Client: My target is a bacterial nucleotidyltransferase domain-containing protein: MNIDELKKRLQPVFKKHNIEKVILFGSFARGEASRRSDIDLILVQNTKLRFLDRYDDVLPSFSRALPEWDVDLLIYTPAELKKISNRHFIRQALKEGKVLYESQ

The starting nanobody is: QVKLQESGGGLVQPGGSLRLSCASSVPDFSRSYMGWYRQAPGKQRELVAGIYFYGLTNYADSVKGRFTISRDDAKNTVFLQMNSLTTEDTAVYYCNAVEIRRSRKYDYWGQGTQVTVSS

Here is the predicted structure of the unmutated complex.
């Protein structure tokens, strides 16, 4: 799985769930992924759903789009991400991650 | 085995305060959602407060401004500071942990601690 193939498979999921930005991080972003690596994503979603309910919303679509891969998702609204953008992990993910998708 | 152990419950007068603690063995505590739920006799379990990755929090309307959830990642512990207690707060309080990994959501629950607000 390369990054371009990942983008192509996930594009319908991002559009369906009002995802405005996706950041790939972890081993895939560092080029250190193996066949058993999880795909680590930060999703910026425009939603009124409570934090945990967002996962019930999006996880089935990810399982359908990537049946052979496990994904680890961190789903934030734009306002939430702004509140935590200065936290060390989030800063590193935003700095060193790869933007997989961004609506404009 | 994920284990959650609540402590700090007890009897308190209206207007008083209590601090609940939950020690957790969730493997990746700093990336987990932690929460407090409560259940009064004959009622459904309800969310009280949640805290997730990097300290974002949410509260039930009935406790907003009176209760504060916090976490200590070094001690794998989540806390609930309860101030200005009323008899309506009497319930068993449960610690909850949620892991979201490998395209799945995993829930874990503690045994609960009784909080009784009585004059």
């Amino acid at each position: 799985m390369n990054i371009d193939e990942l983008k192509k498979r996930l594009q319908p999921v991002f559009k369906k769930h009002n995802i405005e930005k996706v950041i790939l991080f972890g081993s895939f972003a560092r080029g250190e992924a193996s066949r058993r690596s999880d795909i680590d994503l930060i999703l910026v979603q425009n939603t009124k759903l409570r934090f945990l309910d967002r996962y019930d919303d999006v996880l089935p679509s990810f399982s359908r789009a990537l049946p052979e891969w496990d994904v680890d998702l961190l789903i934030y609204t734009p306002a939430e991400l702004k509140k935590i953008s200065n936290r060390h992990f989030i800063r590193q993910a935003l700095k060193e991650g790869k933007v997989l998708y961004e609506s404009q | 085995q994920v284990k959650l152990q609540e402590s700090g419950g007890g009897l308190v007068q209206p207007g008083g305060s209590l601090r609940l603690s939950c020690a957790s063995s969730v493997p990746d505590f700093s990336r987990s959602y932690m929460g407090w739920y409560r259940q009064a006799p004959g009622k459904q379990r309800e969310l009280v407060a949640g805290i997730y990755f990097y300290g974002l929090t949410n509260y039930a309307d009935s406790v907003k401004g009176r209760f504060t959830i916090s976490r200590d990642d070094a001690k794998n512990t989540v806390f609930l500071q309860m101030n200005s207690l009323t008899t309506e707060d009497t319930a068993v309080y449960y610690c909850n942990a949620v892991e979201i990994r490998r395209s799945r959501k995993y829930d874990y629950w503690g045994q609960g601690t009784q909080v009784t607000v009585s004059s």

Where do they meet?

Consultant: All structures and outcomes here are computed, with predicted interface scores standing in for measured affinities. Numbering runs sequentially along each chain, not by an antibody scheme.

The nanobody's Y33, Y52 and V98 cover the target's F51 and L52. In CDR2, F53 lies against target L74, Y54 against R87, F89 and I90, and L56 near Y76 and E80. In CDR3, R102 and K105 pair with target aspartates, while S103 hydrogen-bonds to V71.

Client: What does the nanobody mutant R102→G do?

Consultant: Predicted affinity is about the same. The arginine forms salt bridges with target D38 and D70, whereas glycine only grazes D70, V71 and D72. Those charge pairs appear dispensable here.

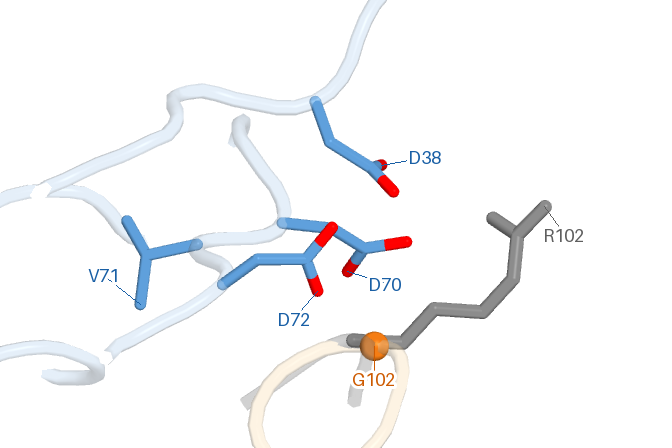
R102→G beside target D38, D70, V71 and D72, with the old side chain gray, the new one orange and target residues blue. Each close-up shows one of several predicted models, with close polar atoms joined by dashes; some don't hold up in repeat predictions, and the text doesn't count them.

Client: And G55→Q in CDR2?

Consultant: The score hardly moves. Glutamine, like glycine, only brushes the target's R87.

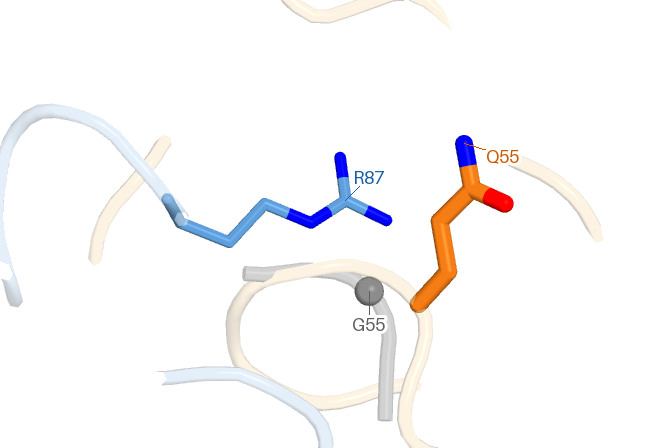
G55→Q with target R87.

Client: What about R31→K/F53→Y?

Consultant: Predicted binding is essentially unchanged. Neither residue at CDR1 position 31 holds a steady contact. Y53 stays against target L74 and adds a hydrogen bond to the L73 backbone, and Y54 also reaches L74, without evident benefit. The starting design remains the best so far.

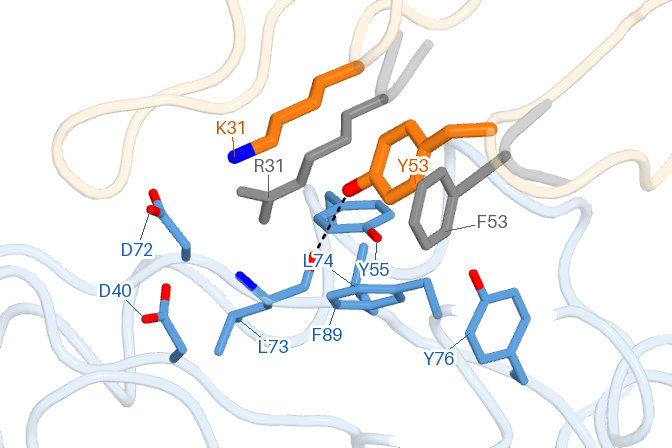
R31→K/F53→Y, with target residues including D72, L73 and L74.

Client: How does F53→M/S103→L fare?

Consultant: Predicted affinity is higher, making this the best design so far. Serine's hydrogen bonds to target V71 give way to leucine nestling among L59, F62, S63, V71 and L73. M53 leaves L74 and only skims Y76. Burying leucine in that largely hydrophobic patch is a plausible cause, but the changes come together, so neither can take sole credit.

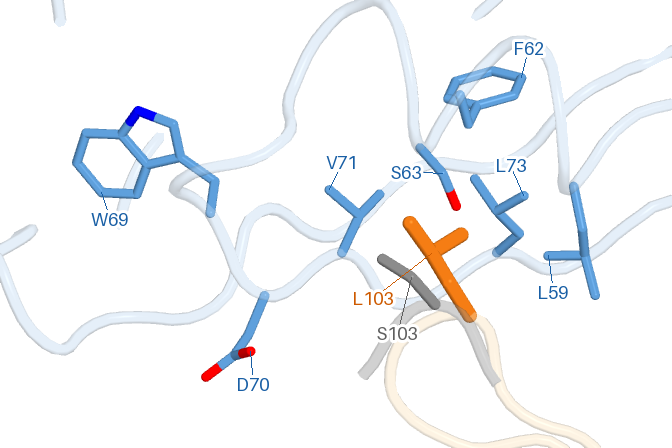
S103→L among target residues including L59, F62, S63, V71 and L73.

Client: On that design, Y54→E/K105→M?

Consultant: It scores about level. Glutamate keeps tyrosine's contacts with target I84, R87, F89 and I90, adding a backbone hydrogen bond to R87. Methionine trades the salt bridge to D56 for contact with L52, Y55 and L59. Neither change is kept.

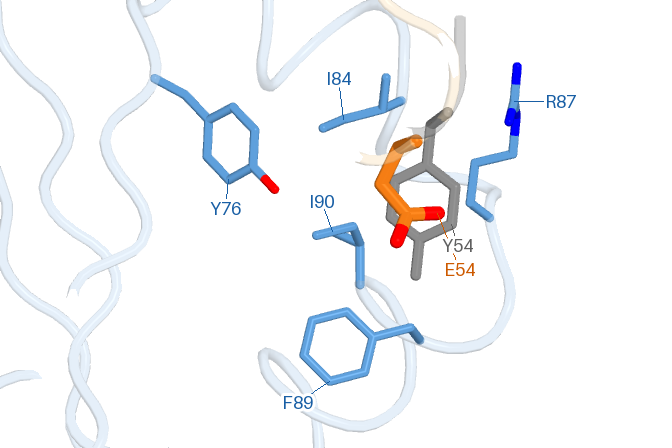
Y54→E with target Y76, I84, R87, F89 and I90.

Client: And V98→S/L103→F?

Consultant: This mutant is predicted to weaken binding. S98 still meets target L52, but F103 loses L59 and L73, and Y54 slips off I84 and R87, although R31 gains a salt bridge to D72. The ring may fit poorly, or serine may be too polar beside L52; the pair leaves that open.

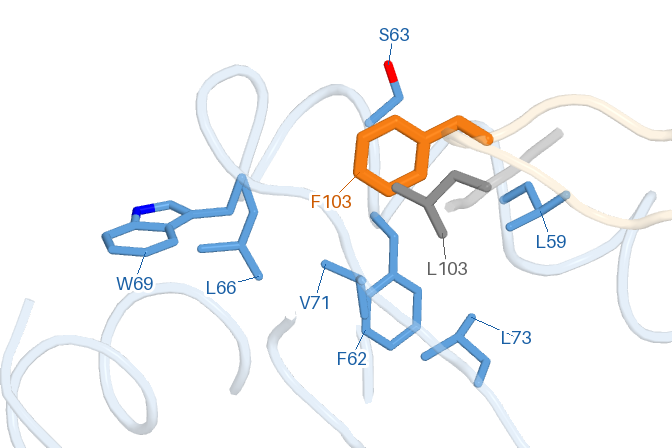
L103→F with target residues including L59, F62, V71 and L73.

Client: What does K105→M do alone?

Consultant: Predicted affinity stays much the same. The salt bridge to target D56 goes, methionine touches L59, and the nanobody's L56 reaches F51. It looks like an even trade.

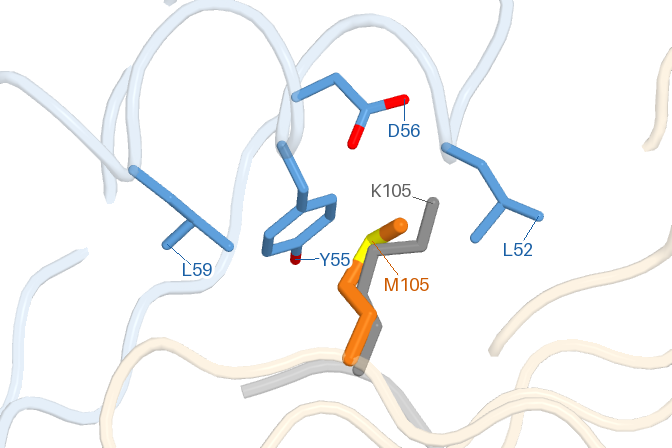
K105→M with target L52, Y55, D56 and L59.

Client: And G55→D?

Consultant: The score shows no real difference. Neither glycine nor aspartate has a lasting target contact in this design.

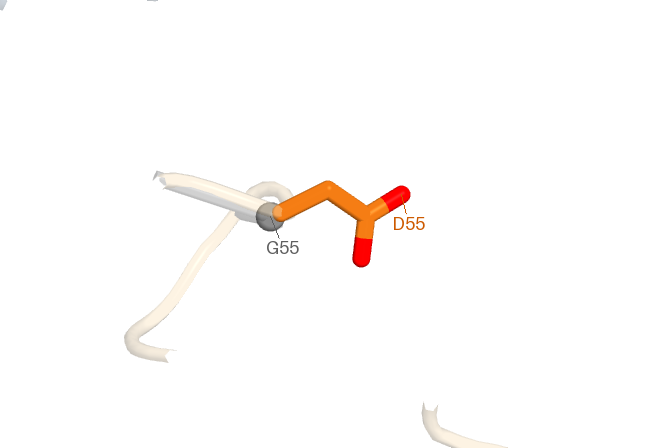
G55→D, with no target residue close enough to draw.

Client: How about Y33→R/Y54→F?

Consultant: Predicted binding holds steady. Arginine lies against target F51 and L52 as tyrosine does, presumably through its aliphatic stem. F54 retains I84, R87, F89 and I90 and adds a backbone hydrogen bond to R87, suggesting the hydroxyl is unnecessary.

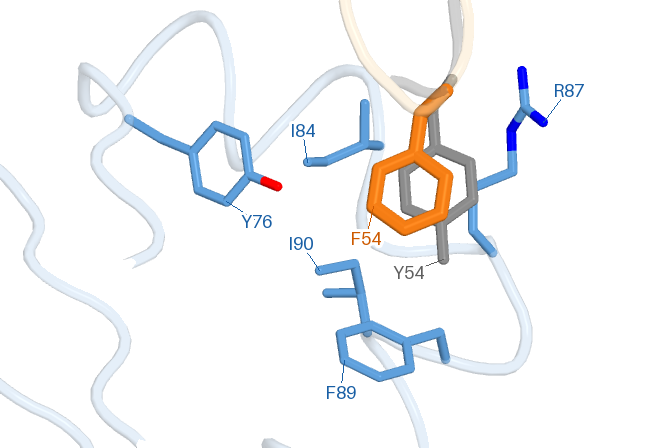
Y54→F with target Y76, I84, R87, F89 and I90.

Client: And Y52→W/K105→F?

Consultant: That mutant is inferior by the score. Tryptophan keeps target F51 but loses Y76, while phenylalanine swaps the D56 salt bridge for Y55 and L59. Methionine gives up that bridge without penalty, so the bulk of one or both rings is the likelier problem.

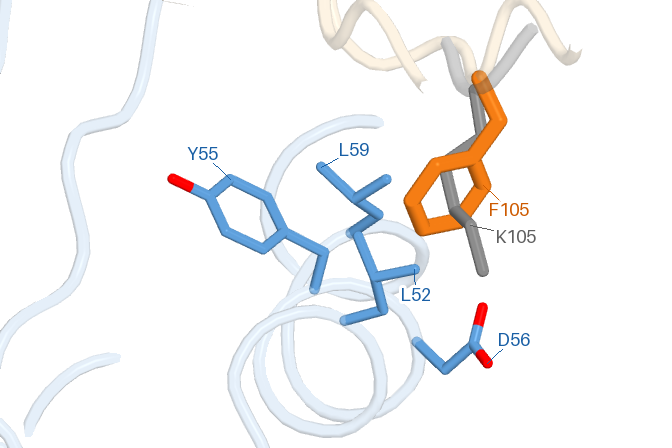
K105→F with target L52, Y55, D56 and L59.

Client: What happens with N58→E, at the end of CDR2?

Consultant: It is predicted to strengthen binding and becomes the best design so far. Asparagine simply rests on target F51. Glutamate also contacts R50 and hydrogen-bonds to the F51 backbone. Its extra reach and carboxylate probably suit this spot beside an arginine, though no salt bridge appears.

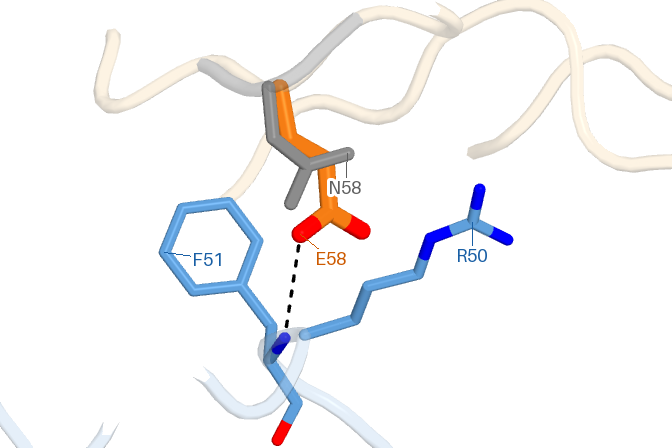
N58→E with target R50 and F51.

Client: From there, L56→G/K105→M?

Consultant: The mutant is superior by the score, so both changes go forward. Glycine gives up leucine's contacts with target F51, Y76 and E80 and scarcely reaches I84. Y52 now meets Y76 and E80, and M53 meets F51, while Y54 leaves I84 and R87, and E58 leaves R50. M105 exchanges the D56 salt bridge for L52 and L59.

Removing leucine may let CDR2 resettle. K105→M alone is neutral in an earlier design, but L56→G is never isolated, so the two may cooperate.

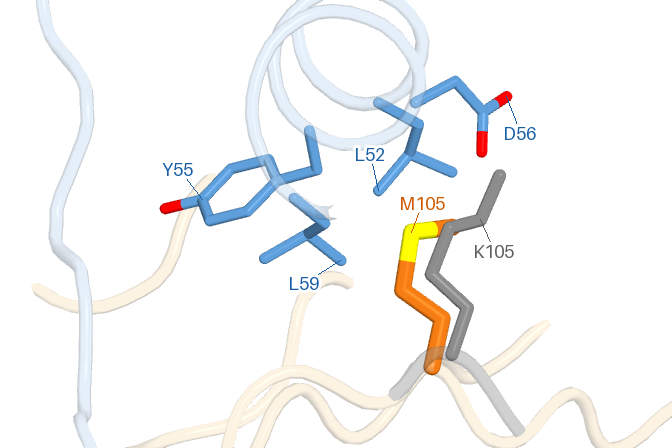
K105→M with target L52, Y55, D56 and L59.

Client: What does Y54→E do in this design?

Consultant: Predicted affinity is far lower. Tyrosine lies on target L74, F89 and I90. Glutamate keeps only I90 of those, despite gaining I84 and a backbone hydrogen bond to R87. M53 also loses F51 and its backbone hydrogen bond to Y76. Since glutamate is tolerated earlier, alongside K105→M, the rearranged loop seems to depend more on the ring.

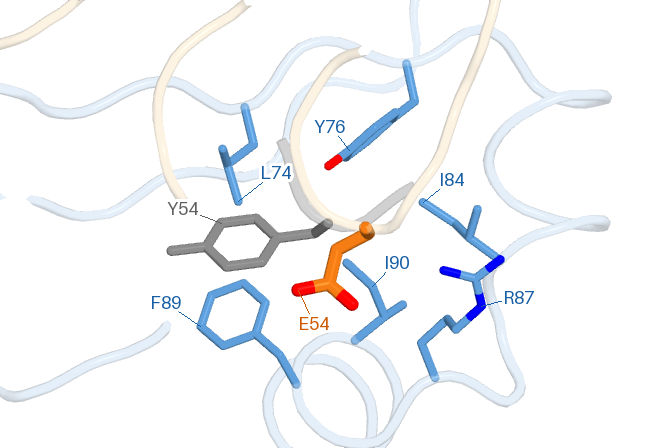
Y54→E with target L74, Y76, I84, R87, F89 and I90.

Client: And L103→I?

Consultant: This is predicted to weaken binding. Isoleucine loses target F62 and L73, the backbone hydrogen bonds from positions 102 and 103 to V71 disappear, and M105 comes away from L52 and L59. Branching nearer the backbone probably fits less well, so hydrophobicity alone seems insufficient.

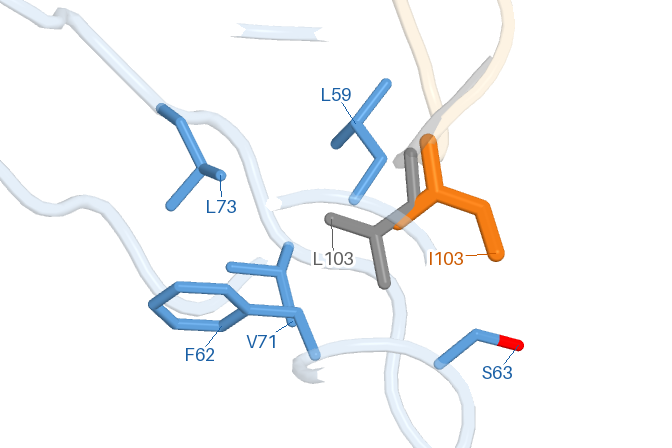
L103→I with target L59, F62, S63, V71 and L73.

Client: What about Y54→E/G55→D?

Consultant: It is far inferior by the score. Both acids form salt bridges with target R87, but position 54 abandons L74, F89 and I90. Y52 loses contact with E80, and M53 with F51 and Y76. The charge pairs apparently cannot replace that fit.

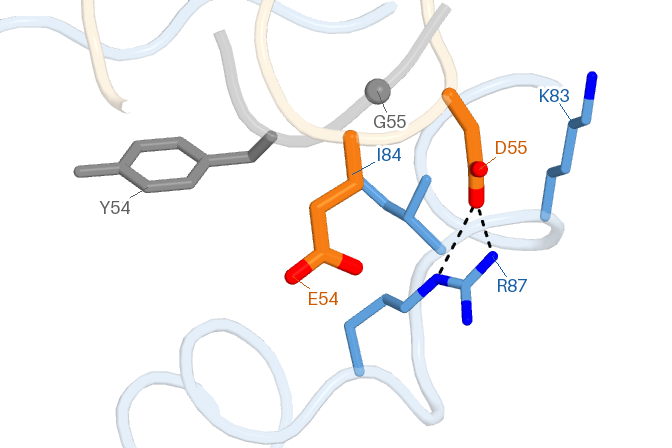
Y54→E/G55→D with target K83, I84 and R87, the old binder laid onto the new pose.

Client: And Y54→D?

Consultant: Predicted affinity is much lower. Aspartate touches target I84 and makes a backbone hydrogen bond to R87, leaving L74, F89 and I90. Y52 also loses Y76 and its hydrogen bond to E80. A short, charged side chain is probably a poor cover for this nonpolar surface.

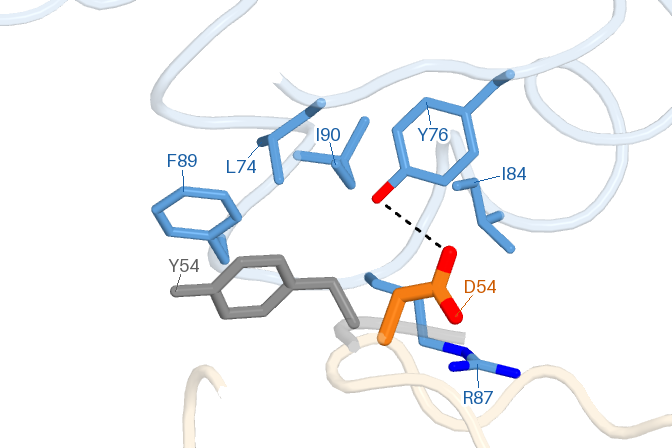
Y54→D with target L74, Y76, I84, R87, F89 and I90.

Client: How does Y52→T/G55→D compare?

Consultant: It is predicted to weaken binding greatly. Threonine keeps target F51 but reaches neither Y76 nor E80. D55 pairs with R87, while M53's hydrogen bond to Y76 and R102's to V71 vanish. Either change could contribute.

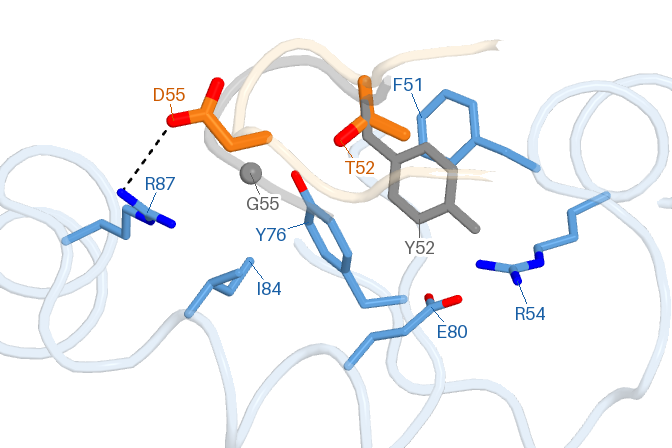
Y52→T/G55→D with target residues including F51, Y76, E80 and R87.

Client: And G55→D alone on this design?

Consultant: Predicted affinity is lower, though the drop is smaller than with Y52→T included. Aspartate gains a salt bridge to target R87, but Y54 shifts from L74 toward I84 and R87, and M53 loses F51 and Y76. The change is neutral earlier, when it contacts nothing; here it may pull the loop out of place.

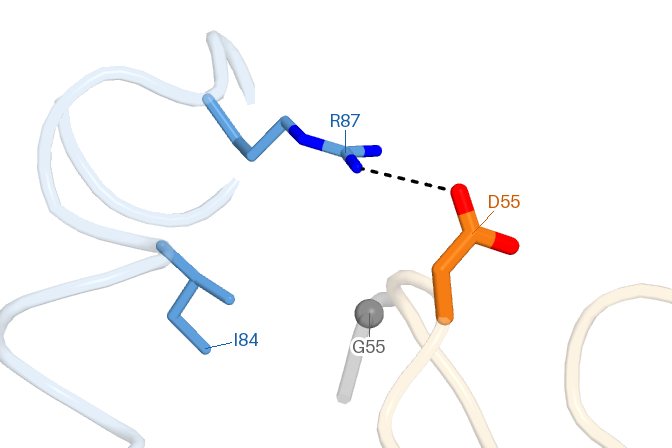
G55→D with target I84 and R87.

Client: Which design comes out best overall?

Consultant: The one carrying F53→M/L56→G/N58→E/S103→L/K105→M. It is far superior to the start by the score, with a confidently predicted interface: QVKLQESGGGLVQPGGSLRLSCASSVPDFSRSYMGWYRQAPGKQRELVAGIYMYGGTEYADSVKGRFTISRDDAKNTVFLQMNSLTTEDTAVYYCNAVEIRRLRMYDYWGQGTQVTVSS

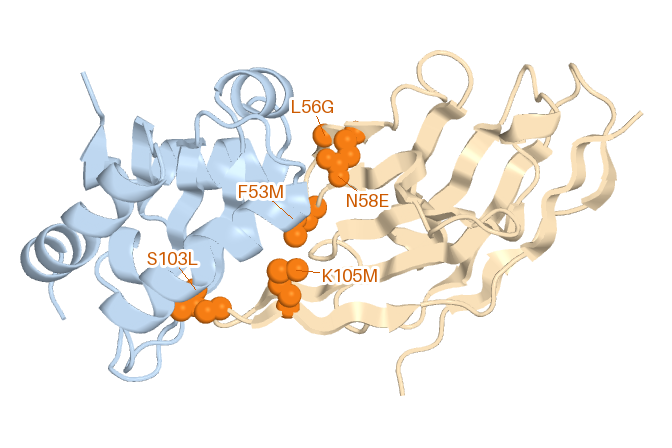
The final complex, with the target pale blue, the nanobody pale orange and the side chains that differ from the start as orange spheres.

Client: So what does this target want from a binder?

Consultant: The predictions favor close-fitting hydrophobic contacts supported by backbone hydrogen bonds. In CDR3, that means leucine at 103, against target L59, F62, V71 and L73, with methionine acceptable at 105 beside L52 and L59.

In CDR2, they favor tyrosine at 52 spanning target F51, Y76 and E80, an aromatic ring at 54 over L74, F89 and I90, and glutamate at 58 by the F51 backbone. M53 and G56 belong to this arrangement, though their individual contributions are unresolved.

Once CDR2 sits this way, avoid acids at 54 and 55, even when they pair with target R87. Avoid isoleucine at 103, and be wary of phenylalanine there or of replacing Y52, although those changes appear only in pairs. Salt bridges from 102 and 105 seem to matter less than shape.